User: The target is a bacterial VOC family protein, possibly one domain of it, with the sequence MIHSSTLKPQAVKFVLMASDMDRAVAFYRDVLGFDESFTTPHWSELRFGDAVLGLHGGGDGSRAQTGLSIQYGDVAQAYAAALVAGATPIQVPEQREGEPIILATLADTEGNVIMFTQYVG
The starting binder, a minibinder of 76 residues, is MKKVLFILFAPKDNGKFVIVASNDENRIKRVIKELESQGYTVRIFTEEELLEYAKKKGLDEEEIKKALERAKKLVQ

This is the structural model for those sequences.
Amino acid sequence: MIHSSTLKPQAVKFVLMASDMDRAVAFYRDVLGFDESFTTPHWSELRFGDAVLGLHGGGDGSRAQTGLSIQYGDVAQAYAAALVAGATPIQVPEQREGEPIILATLADTEGNVIMFTQYVG
Amino acid sequence: MKKVLFILFAPKDNGKFVIVASNDENRIKRVIKELESQGYTVRIFTEEELLEYAKKKGLDEEEIKKALERAKKLVQ
Repeated sequence: MIHSSTLKPQAVKFVLMASDMDRAVAFYRDVLGFDESFTTPHWSELRFGDAVLGLHGGGDGSRAQTGLSIQYGDVAQAYAAALVAGATPIQVPEQREGEPIILATLADTEGNVIMFTQYVG
Repeated sequence: MKKVLFILFAPKDNGKFVIVASNDENRIKRVIKELESQGYTVRIFTEEELLEYAKKKGLDEEEIKKALERAKKLVQ
């Protein structure tokens, strides 16, 4: 019998800041398409498949890099919808030469910098 | 006073389209500039105008109506 001593995580979560928790939850649930698990003033969770998004209360709205990347089938639609819903543009959707990915960057309603992608290969 | 709902419509080369809605004209104008920088031709309609346009141009009216309903939900 082979036994592993490697640590085994049970979950991985992205943690974002929220200055207005209800606004943040509504943005990710209603605009970006995550499923709300629960909401409290200090901590909320949303989910898409195994991906978990944690929203931490007490954000001050300052712009912060998060590393969150969300892939959509139509990034032009997703980017436009996010902006209309109050997100701030940083980089328009653009395909880099030789890459099968369109990338856009924006700040959500809370200042979290996130990336939208579309696979086009 | 009632606020006018502005519908932004931008057809794509693949027969699909971008549809978003807002009652904030300034926000719509900014999104128009973003889409134009991506190469889209963008039109603004009222709901009635978009549906009439889709019928006149032979576009997929059911698909547009579904997309319009989704966009209207986000205005709240």
Where on the target does it sit?

Advisor: It sits mainly along one target helix, touching A76, Q77, Y79, A80, A81, L83 and V84. Around that helix lie the target's D74, G86, A87, V92 and P93 in loops, P89 in a strand, and D30 and V31 in another helix. The target's surface here is largely nonpolar, with an acid, D74, at one edge.

In the starting binder, strand 2 places V18 and V20 against the helix, and the backbone of I19 hydrogen-bonds to the target's Q77. Helix 1 adds R27, V31, E34 and Q38, the loop after it adds Y40, and helix 3 adds L74, near D30 and V31. K12 forms a salt bridge with D74. The structures are models, and the effects on binding, however believable, are computed rather than measured.

User: Step 1 makes three substitutions around the end of helix 1: S37→E, Q38→M and Y40→F. What happens?

Advisor: The modelled interface improves greatly, and this design becomes the parent. Q38 touched only the target's P93, whereas M38 reaches A76, V92 and P93. E37 now rests against V92, which S37 merely grazed, and F40 keeps Y40's contact with A76. A likely factor is the swap of a polar side chain for a nonpolar one at 38, but the three changes came together, so none can be credited alone.

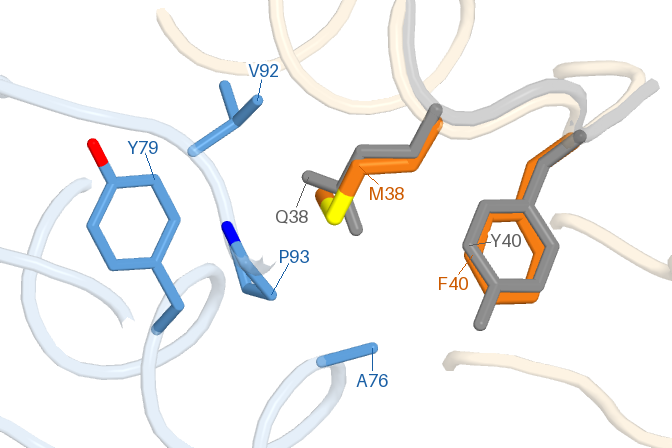
Q38→M and Y40→F near the target's A76, Y79, V92 and P93, with the old side chains gray, the new ones orange and the target's residues blue. The close-ups each come from a single predicted structure, whose polar contacts are dashed; the text follows the consensus of the predictions, so the two can differ.

User: Step 2 puts charge at three contact positions: I19→E in strand 2, E34→R in helix 1 and L74→R in helix 3. How does that fare?

Advisor: This variant is expected to be a much weaker binder, so the parent stays. In the parent, I19 holds the target's Q77 through its backbone, E34 lies against Y79, L83 and P89, and L74 touches D30. The variant has no reliably modelled position on the target, so there are no new contacts to compare. Charge replacing two nonpolar side chains may contribute, though the trio can't be separated.

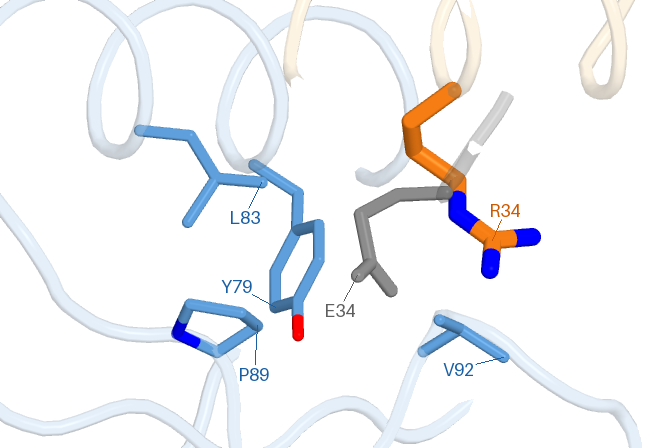
E34→R, with the target's Y79, L83, P89 and V92.

User: Step 3 pairs P11→H in strand 1 with I19→V in strand 2. Does either matter?

Advisor: Together they are computed to be favorable, and the pair is carried into the parent. Position 11 has no steady contact with the target before or after. V19 keeps the backbone hydrogen bond to the target's Q77, as a change of side chain can allow. Elsewhere, the binder's L35 now rests against A80. The contacts don't show which substitution brings the gain.

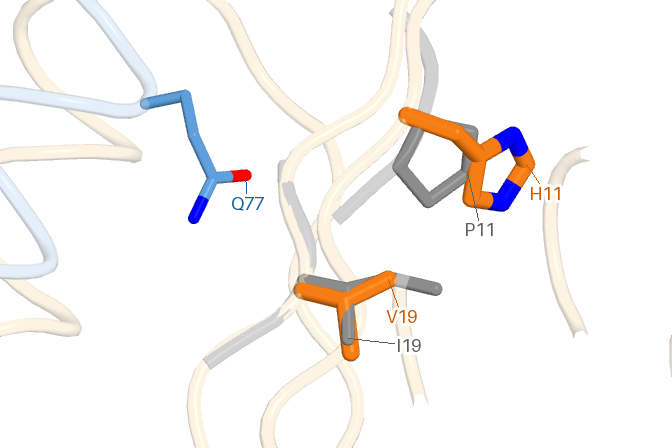
P11→H and I19→V, with the target's Q77.

User: Step 4 is a single substitution in helix 1, V31→I. V31 lies against the target's A80, L83 and V84. What does one more carbon do?

Advisor: It is predicted to be severely damaging, and V31 stays in the parent. The model no longer places the binder dependably, so the new contacts can't be read. Since this is the only change, the loss belongs to it. One inference is that the larger side chain has too little room against this part of the target's helix.

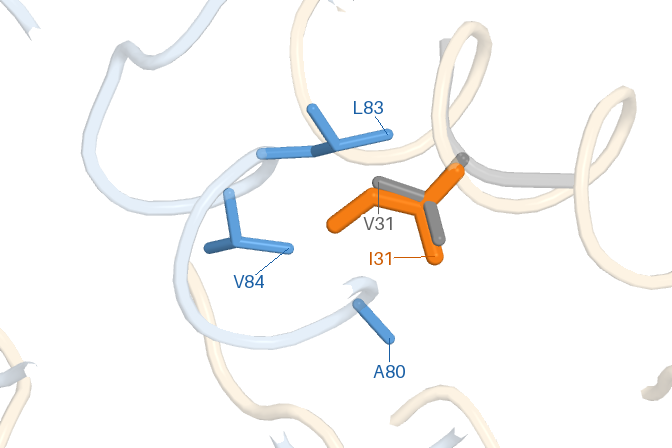
V31→I laid onto the parent's pose, with the target's A80, L83 and V84.

User: Step 5 stays in helix 1, with R30→Q and L35→F. R30 only grazes the target's L83 and A87, while L35 touches A80. What follows?

Advisor: A much weaker binder is predicted, and the parent is unchanged. The new side chains do make contacts: Q30 meets the target's P89, and F35 spreads over A76, Y79 and A80. But V31 loses V84, E34 loses Y79 and E37 loses V92. Perhaps the bulkier F35 disturbs its neighbors, though R30→Q may share the blame.

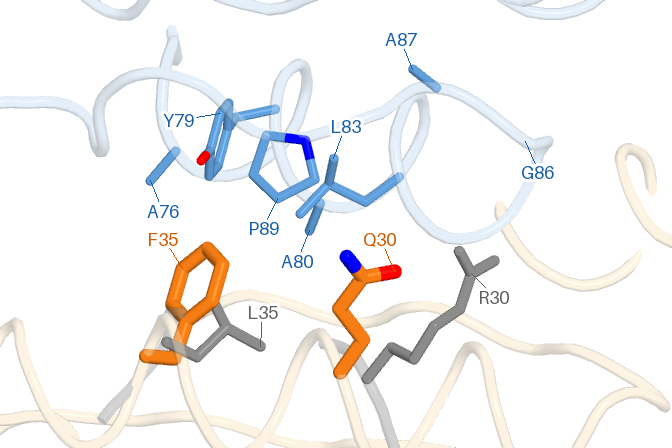
R30→Q and L35→F, with the target's A76, Y79, A80, L83, G86, A87 and P89.

User: Step 6 returns to position 31 with V31→A, a smaller side chain. What is the effect?

Advisor: The substitution is predicted to be advantageous, and A31 enters the parent. A31 itself only skims the target's L83 and V84, and contact with A80 is gone. In exchange, R27 settles against G86 and R30 against P89. Alongside the result for isoleucine, this suggests that small size suits position 31 better than extra contact.

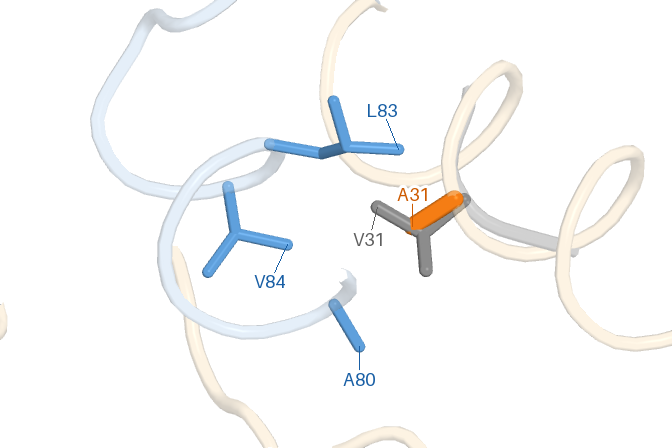
V31→A, with the target's A80, L83 and V84.

User: Step 7 combines R30→I and E34→A in helix 1 with A67→K in helix 3. In the parent, R30 hydrogen-bonds to the backbone of the target's A87 and lies on P89, E34 hydrogen-bonds to Y79, and A67 has no steady contact. How does the trade come out?

Advisor: The modelled interface improves, and all three substitutions join the parent. I30 gives up the hydrogen bond but lies against the target's L83 and P89. A34 keeps only light contact with Y79, L83 and V92. K67 gains a salt bridge with D74 and touches Q77, while R27 now hydrogen-bonds to the backbone of L83 and A87 instead of V84. Opposite charges meeting at D74 may well help, but the three shares can't be told apart.

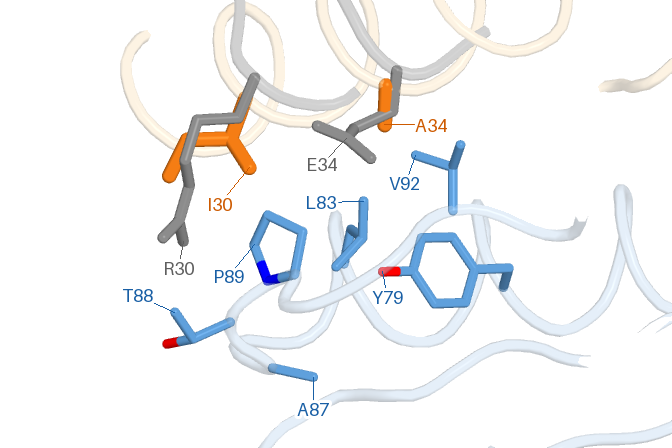
R30→I and E34→A, with the target's Y79, L83, A87, T88, P89 and V92.

User: Step 8 changes L35→I and M38→R in helix 1, and F40→H in the loop. M38 now touches the target's A76, Y79, V92 and P93. What happens?

Advisor: The combination is computed to be strongly unfavorable, so the parent remains. The whole binder shifts on the target. I35 gains contact with A76 and Q77, but R38 keeps only A76, and H40 makes just slight contact with D74 and A76. V18 loses A76 and Q77, and V19 loses its backbone hydrogen bond to Q77. A charged side chain in M38's nonpolar surroundings is a plausible cause, not an isolated one.

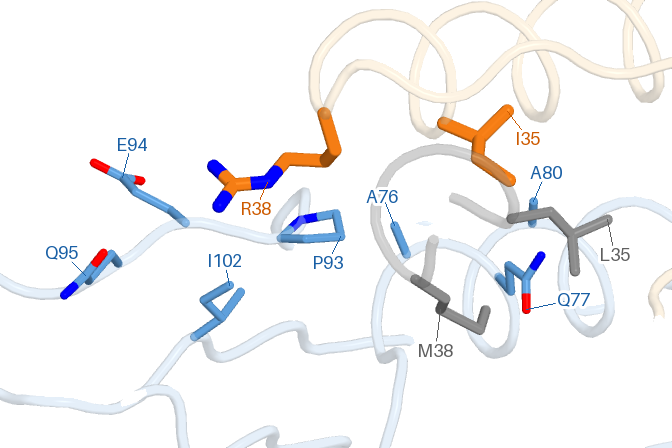
L35→I and M38→R, with the old binder laid onto the new pose, near the target's A76, Q77, A80, P93, E94, Q95 and I102.

User: Step 9 tries F40→H again, this time with I28→V in helix 1. Does the histidine still matter?

Advisor: This pair is predicted to be tolerated, with binding about the same, and the parent is kept. H40 touches the target's A76 more lightly than F40 does, and V28 loses I28's faint contact with V84. S22 now rests against V84, which may offset some of that. F40→H therefore need not be costly, at least in this pairing.

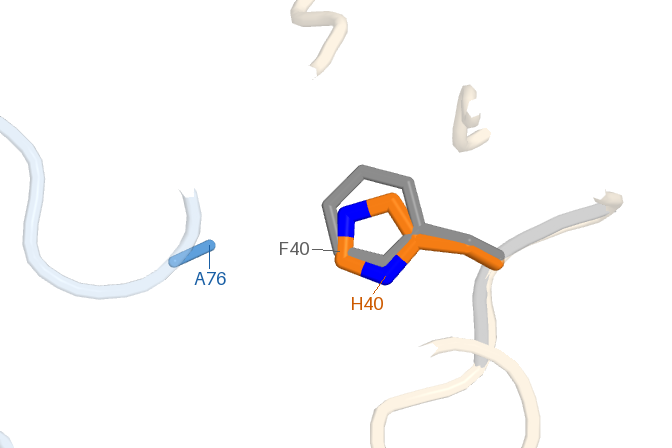
F40→H, with the target's A76.

User: Step 10 replaces R27→L and M38→R, both in helix 1. R27 hydrogen-bonds to the backbone of the target's L83 and A87 and lies against V84 and G86. What is the result?

Advisor: Binding is expected to be far weaker, and the parent stands. The model gives no dependable placement, so neither new side chain can be assigned contacts. Leucine can't make R27's side-chain hydrogen bonds, and arginine brings charge to M38's mostly nonpolar patch. Either could be at fault.

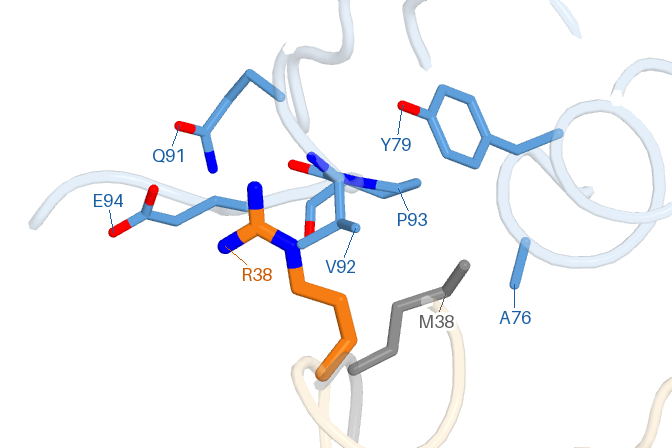
M38→R laid onto the parent's pose, with the target's A76, Y79, Q91, V92, P93 and E94.

User: Step 11 is A21→K alone, in strand 2. A21 just grazes the target's V84. Is there room for a lysine?

Advisor: The lone substitution is predicted to be highly damaging, so A21 is retained. Yet K21 grazes V84 just as A21 did, and no other contact is reported to change. The contacts don't explain the loss.

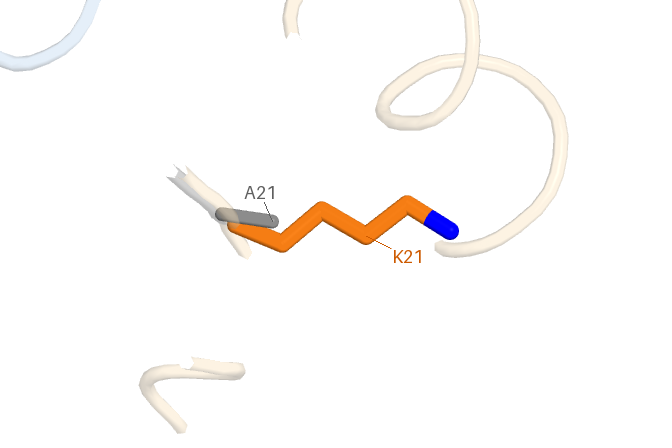
A21→K, with no target residue close enough to be drawn.

User: Step 12 introduces two large aromatic side chains, S22→F in strand 2 and L35→W in helix 1. S22 slightly touches the target's V84, and L35 lies on A80. How does the model respond?

Advisor: The modelled interface deteriorates badly, and the parent is unchanged. The binder can't be placed with any certainty, so its contacts are unknown. Too much bulk is a reasonable inference, but the two substitutions aren't separated.

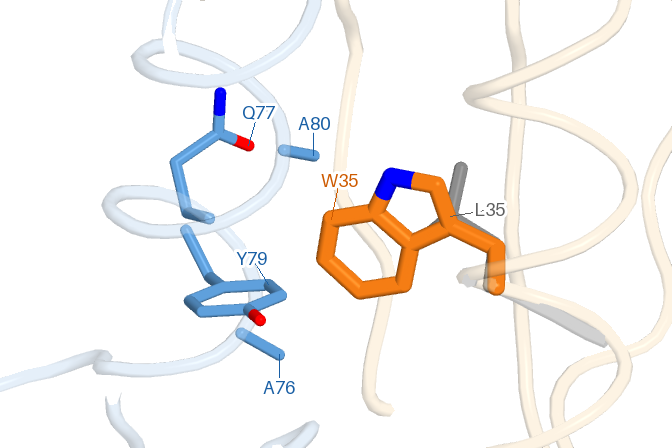
L35→W laid onto the parent's pose, with the target's A76, Q77, Y79 and A80.

User: Step 13 shortens one acid in helix 1, E37→D. Does that alter the contact with the target's V92?

Advisor: Very little changes: predicted binding is about the same, and the parent keeps E37. D37 still rests against V92, although K67 loses its contact with the target's Q77. The two acids carry the same charge, which may be why they are interchangeable here.

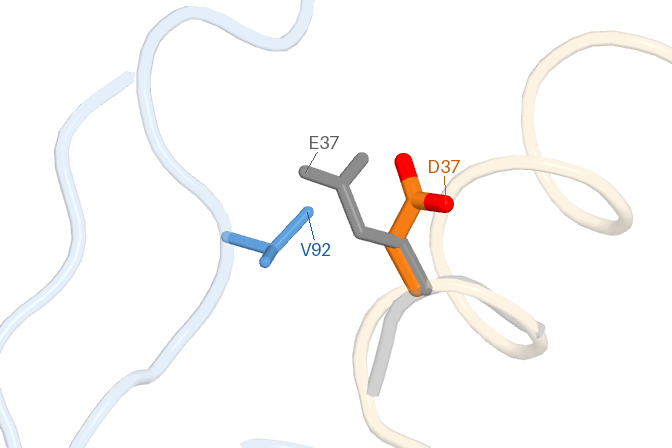
E37→D, with the target's V92.

User: Step 14 isolates position 27 with R27→I. What does the arginine contribute?

Advisor: A great deal, by this prediction: the variant is expected to be a much weaker binder, and R27 stays. I27 still touches the target's V84, but the hydrogen bonds to the backbone of L83 and A87 disappear, as does the contact with G86. I30 also loses L83, and K67 loses Q77. The likely reason is that isoleucine has no polar group to replace those hydrogen bonds.

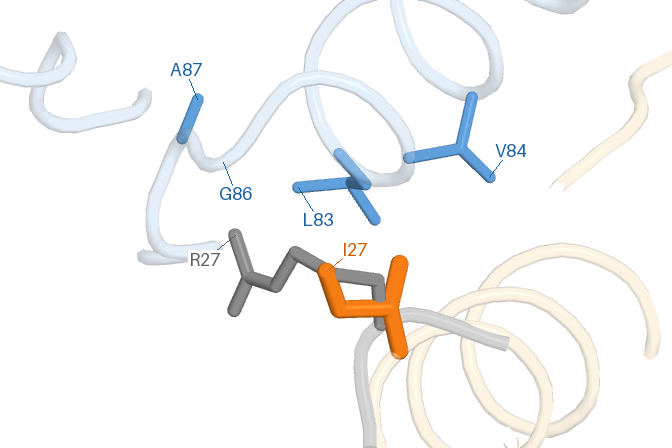
R27→I, with the target's L83, V84, G86 and A87.

User: Step 15 makes one change within helix 1, L35→P. What becomes of the contact with the target's A80?

Advisor: It vanishes, and the substitution is computed to be unfavorable, so L35 remains in the parent. A34 gains contact with the target's Y79 and V92, but M38 loses those same two residues, and K67 loses Q77. Proline is a poor fit within most helices, which may add to the lost contact.

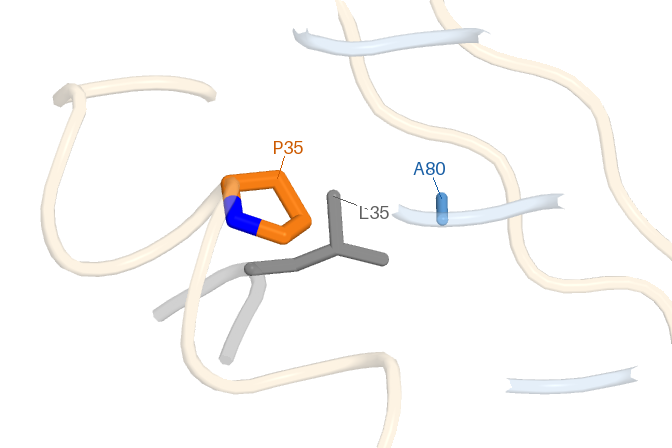
L35→P, with the target's A80.

User: Step 16 joins A31→S and L35→V in helix 1 with K67→F in helix 3. Can the new side chains make up for the old ones?

Advisor: Not according to the prediction, which has this variant binding more weakly; the parent is kept. S31 gains a hydrogen bond to the backbone of the target's V84. However, V35 only grazes A80, and F67 touches Q77 without the salt bridge to D74. I30 also loses L83, and M38 loses V92. Losing the charge pair at D74 is one plausible cost among three changes.

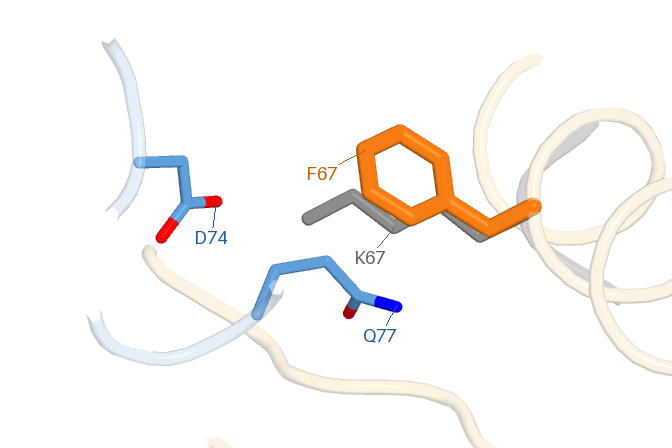
K67→F, with the target's D74 and Q77.

User: Step 17 combines V20→E in strand 2 with K67→V and L74→Y in helix 3. V20 lies against the target's A80, A81 and V84. What is predicted?

Advisor: The trio is predicted to be damaging, and the parent holds. E20 keeps V20's three contacts and adds a hydrogen bond to the target's Q77, while Y74 still touches D30. V67, though, just skims Q77 and has no salt bridge with D74. That missing charge pair is the clearest loss, but the contacts don't prove it decisive.

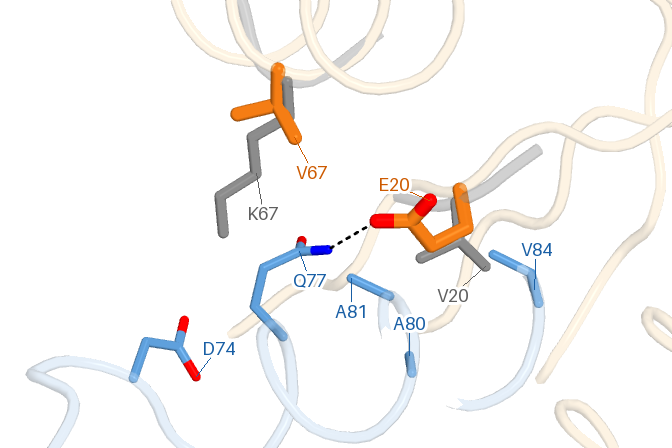
V20→E and K67→V, with the target's D74, Q77, A80, A81 and V84.

User: Which design is best overall, and how does it compare with the start?

Advisor: The best is the parent formed at step 7, which is predicted to bind far more strongly than the starting design. It carries P11→H, I19→V, R30→I, V31→A, E34→A, S37→E, Q38→M, Y40→F and A67→K, and its sequence is MKKVLFILFAHKDNGKFVVVASNDENRIKIAIKALEEMGFTVRIFTEEELLEYAKKKGLDEEEIKKKLERAKKLVQ

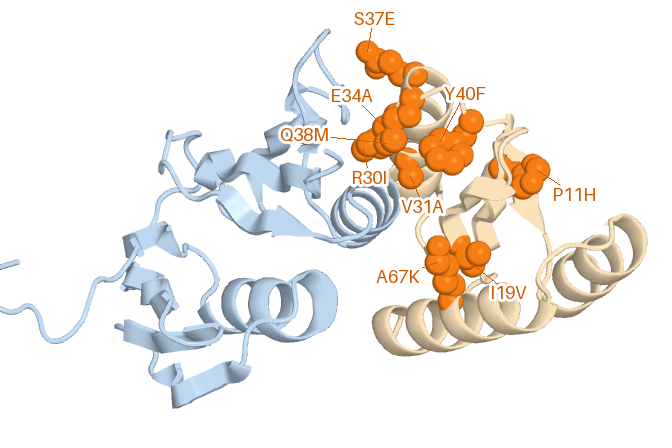
The whole final complex, with the target pale blue, the binder pale orange and the side chains that differ from the start shown as orange spheres.

User: So what does this target want from a binder?

Advisor: The predictions favor a mostly nonpolar face along the target's helix from A76 to V84, with a few well-placed polar contacts. In strand 2, V18 and V20 lie on that helix, while the backbone at 19 holds Q77; valine serves well at 19. A21 is best left alone, since lysine there is predicted to be very costly for reasons the contacts don't show.

In helix 1, position 27 needs arginine, whose side chain hydrogen-bonds to the backbone of L83 and A87; isoleucine alone forfeits this. Position 31 favors alanine over valine, and valine over isoleucine. Leucine is the safest choice at 35: proline alone is unfavorable, and every combination replacing that leucine also does worse. Methionine at 38 suits the patch formed by A76, Y79, V92 and P93, and both combinations placing arginine there fare much worse. Isoleucine at 30 and alanine at 34 belong to a favorable trio, so their separate worth is unknown. At 37, either acid appears to serve.

The loop position, 40, can hold phenylalanine against A76, and histidine may be tolerated. In helix 3, lysine at 67 pairs with the acid D74, and both combinations that remove it are worse, though neither isolates it. L74 touches D30, but its replacements were never tested alone. Above all, avoid extra bulk at 31 and the loss of arginine at 27, and be wary of placing charge in the nonpolar patch around 38.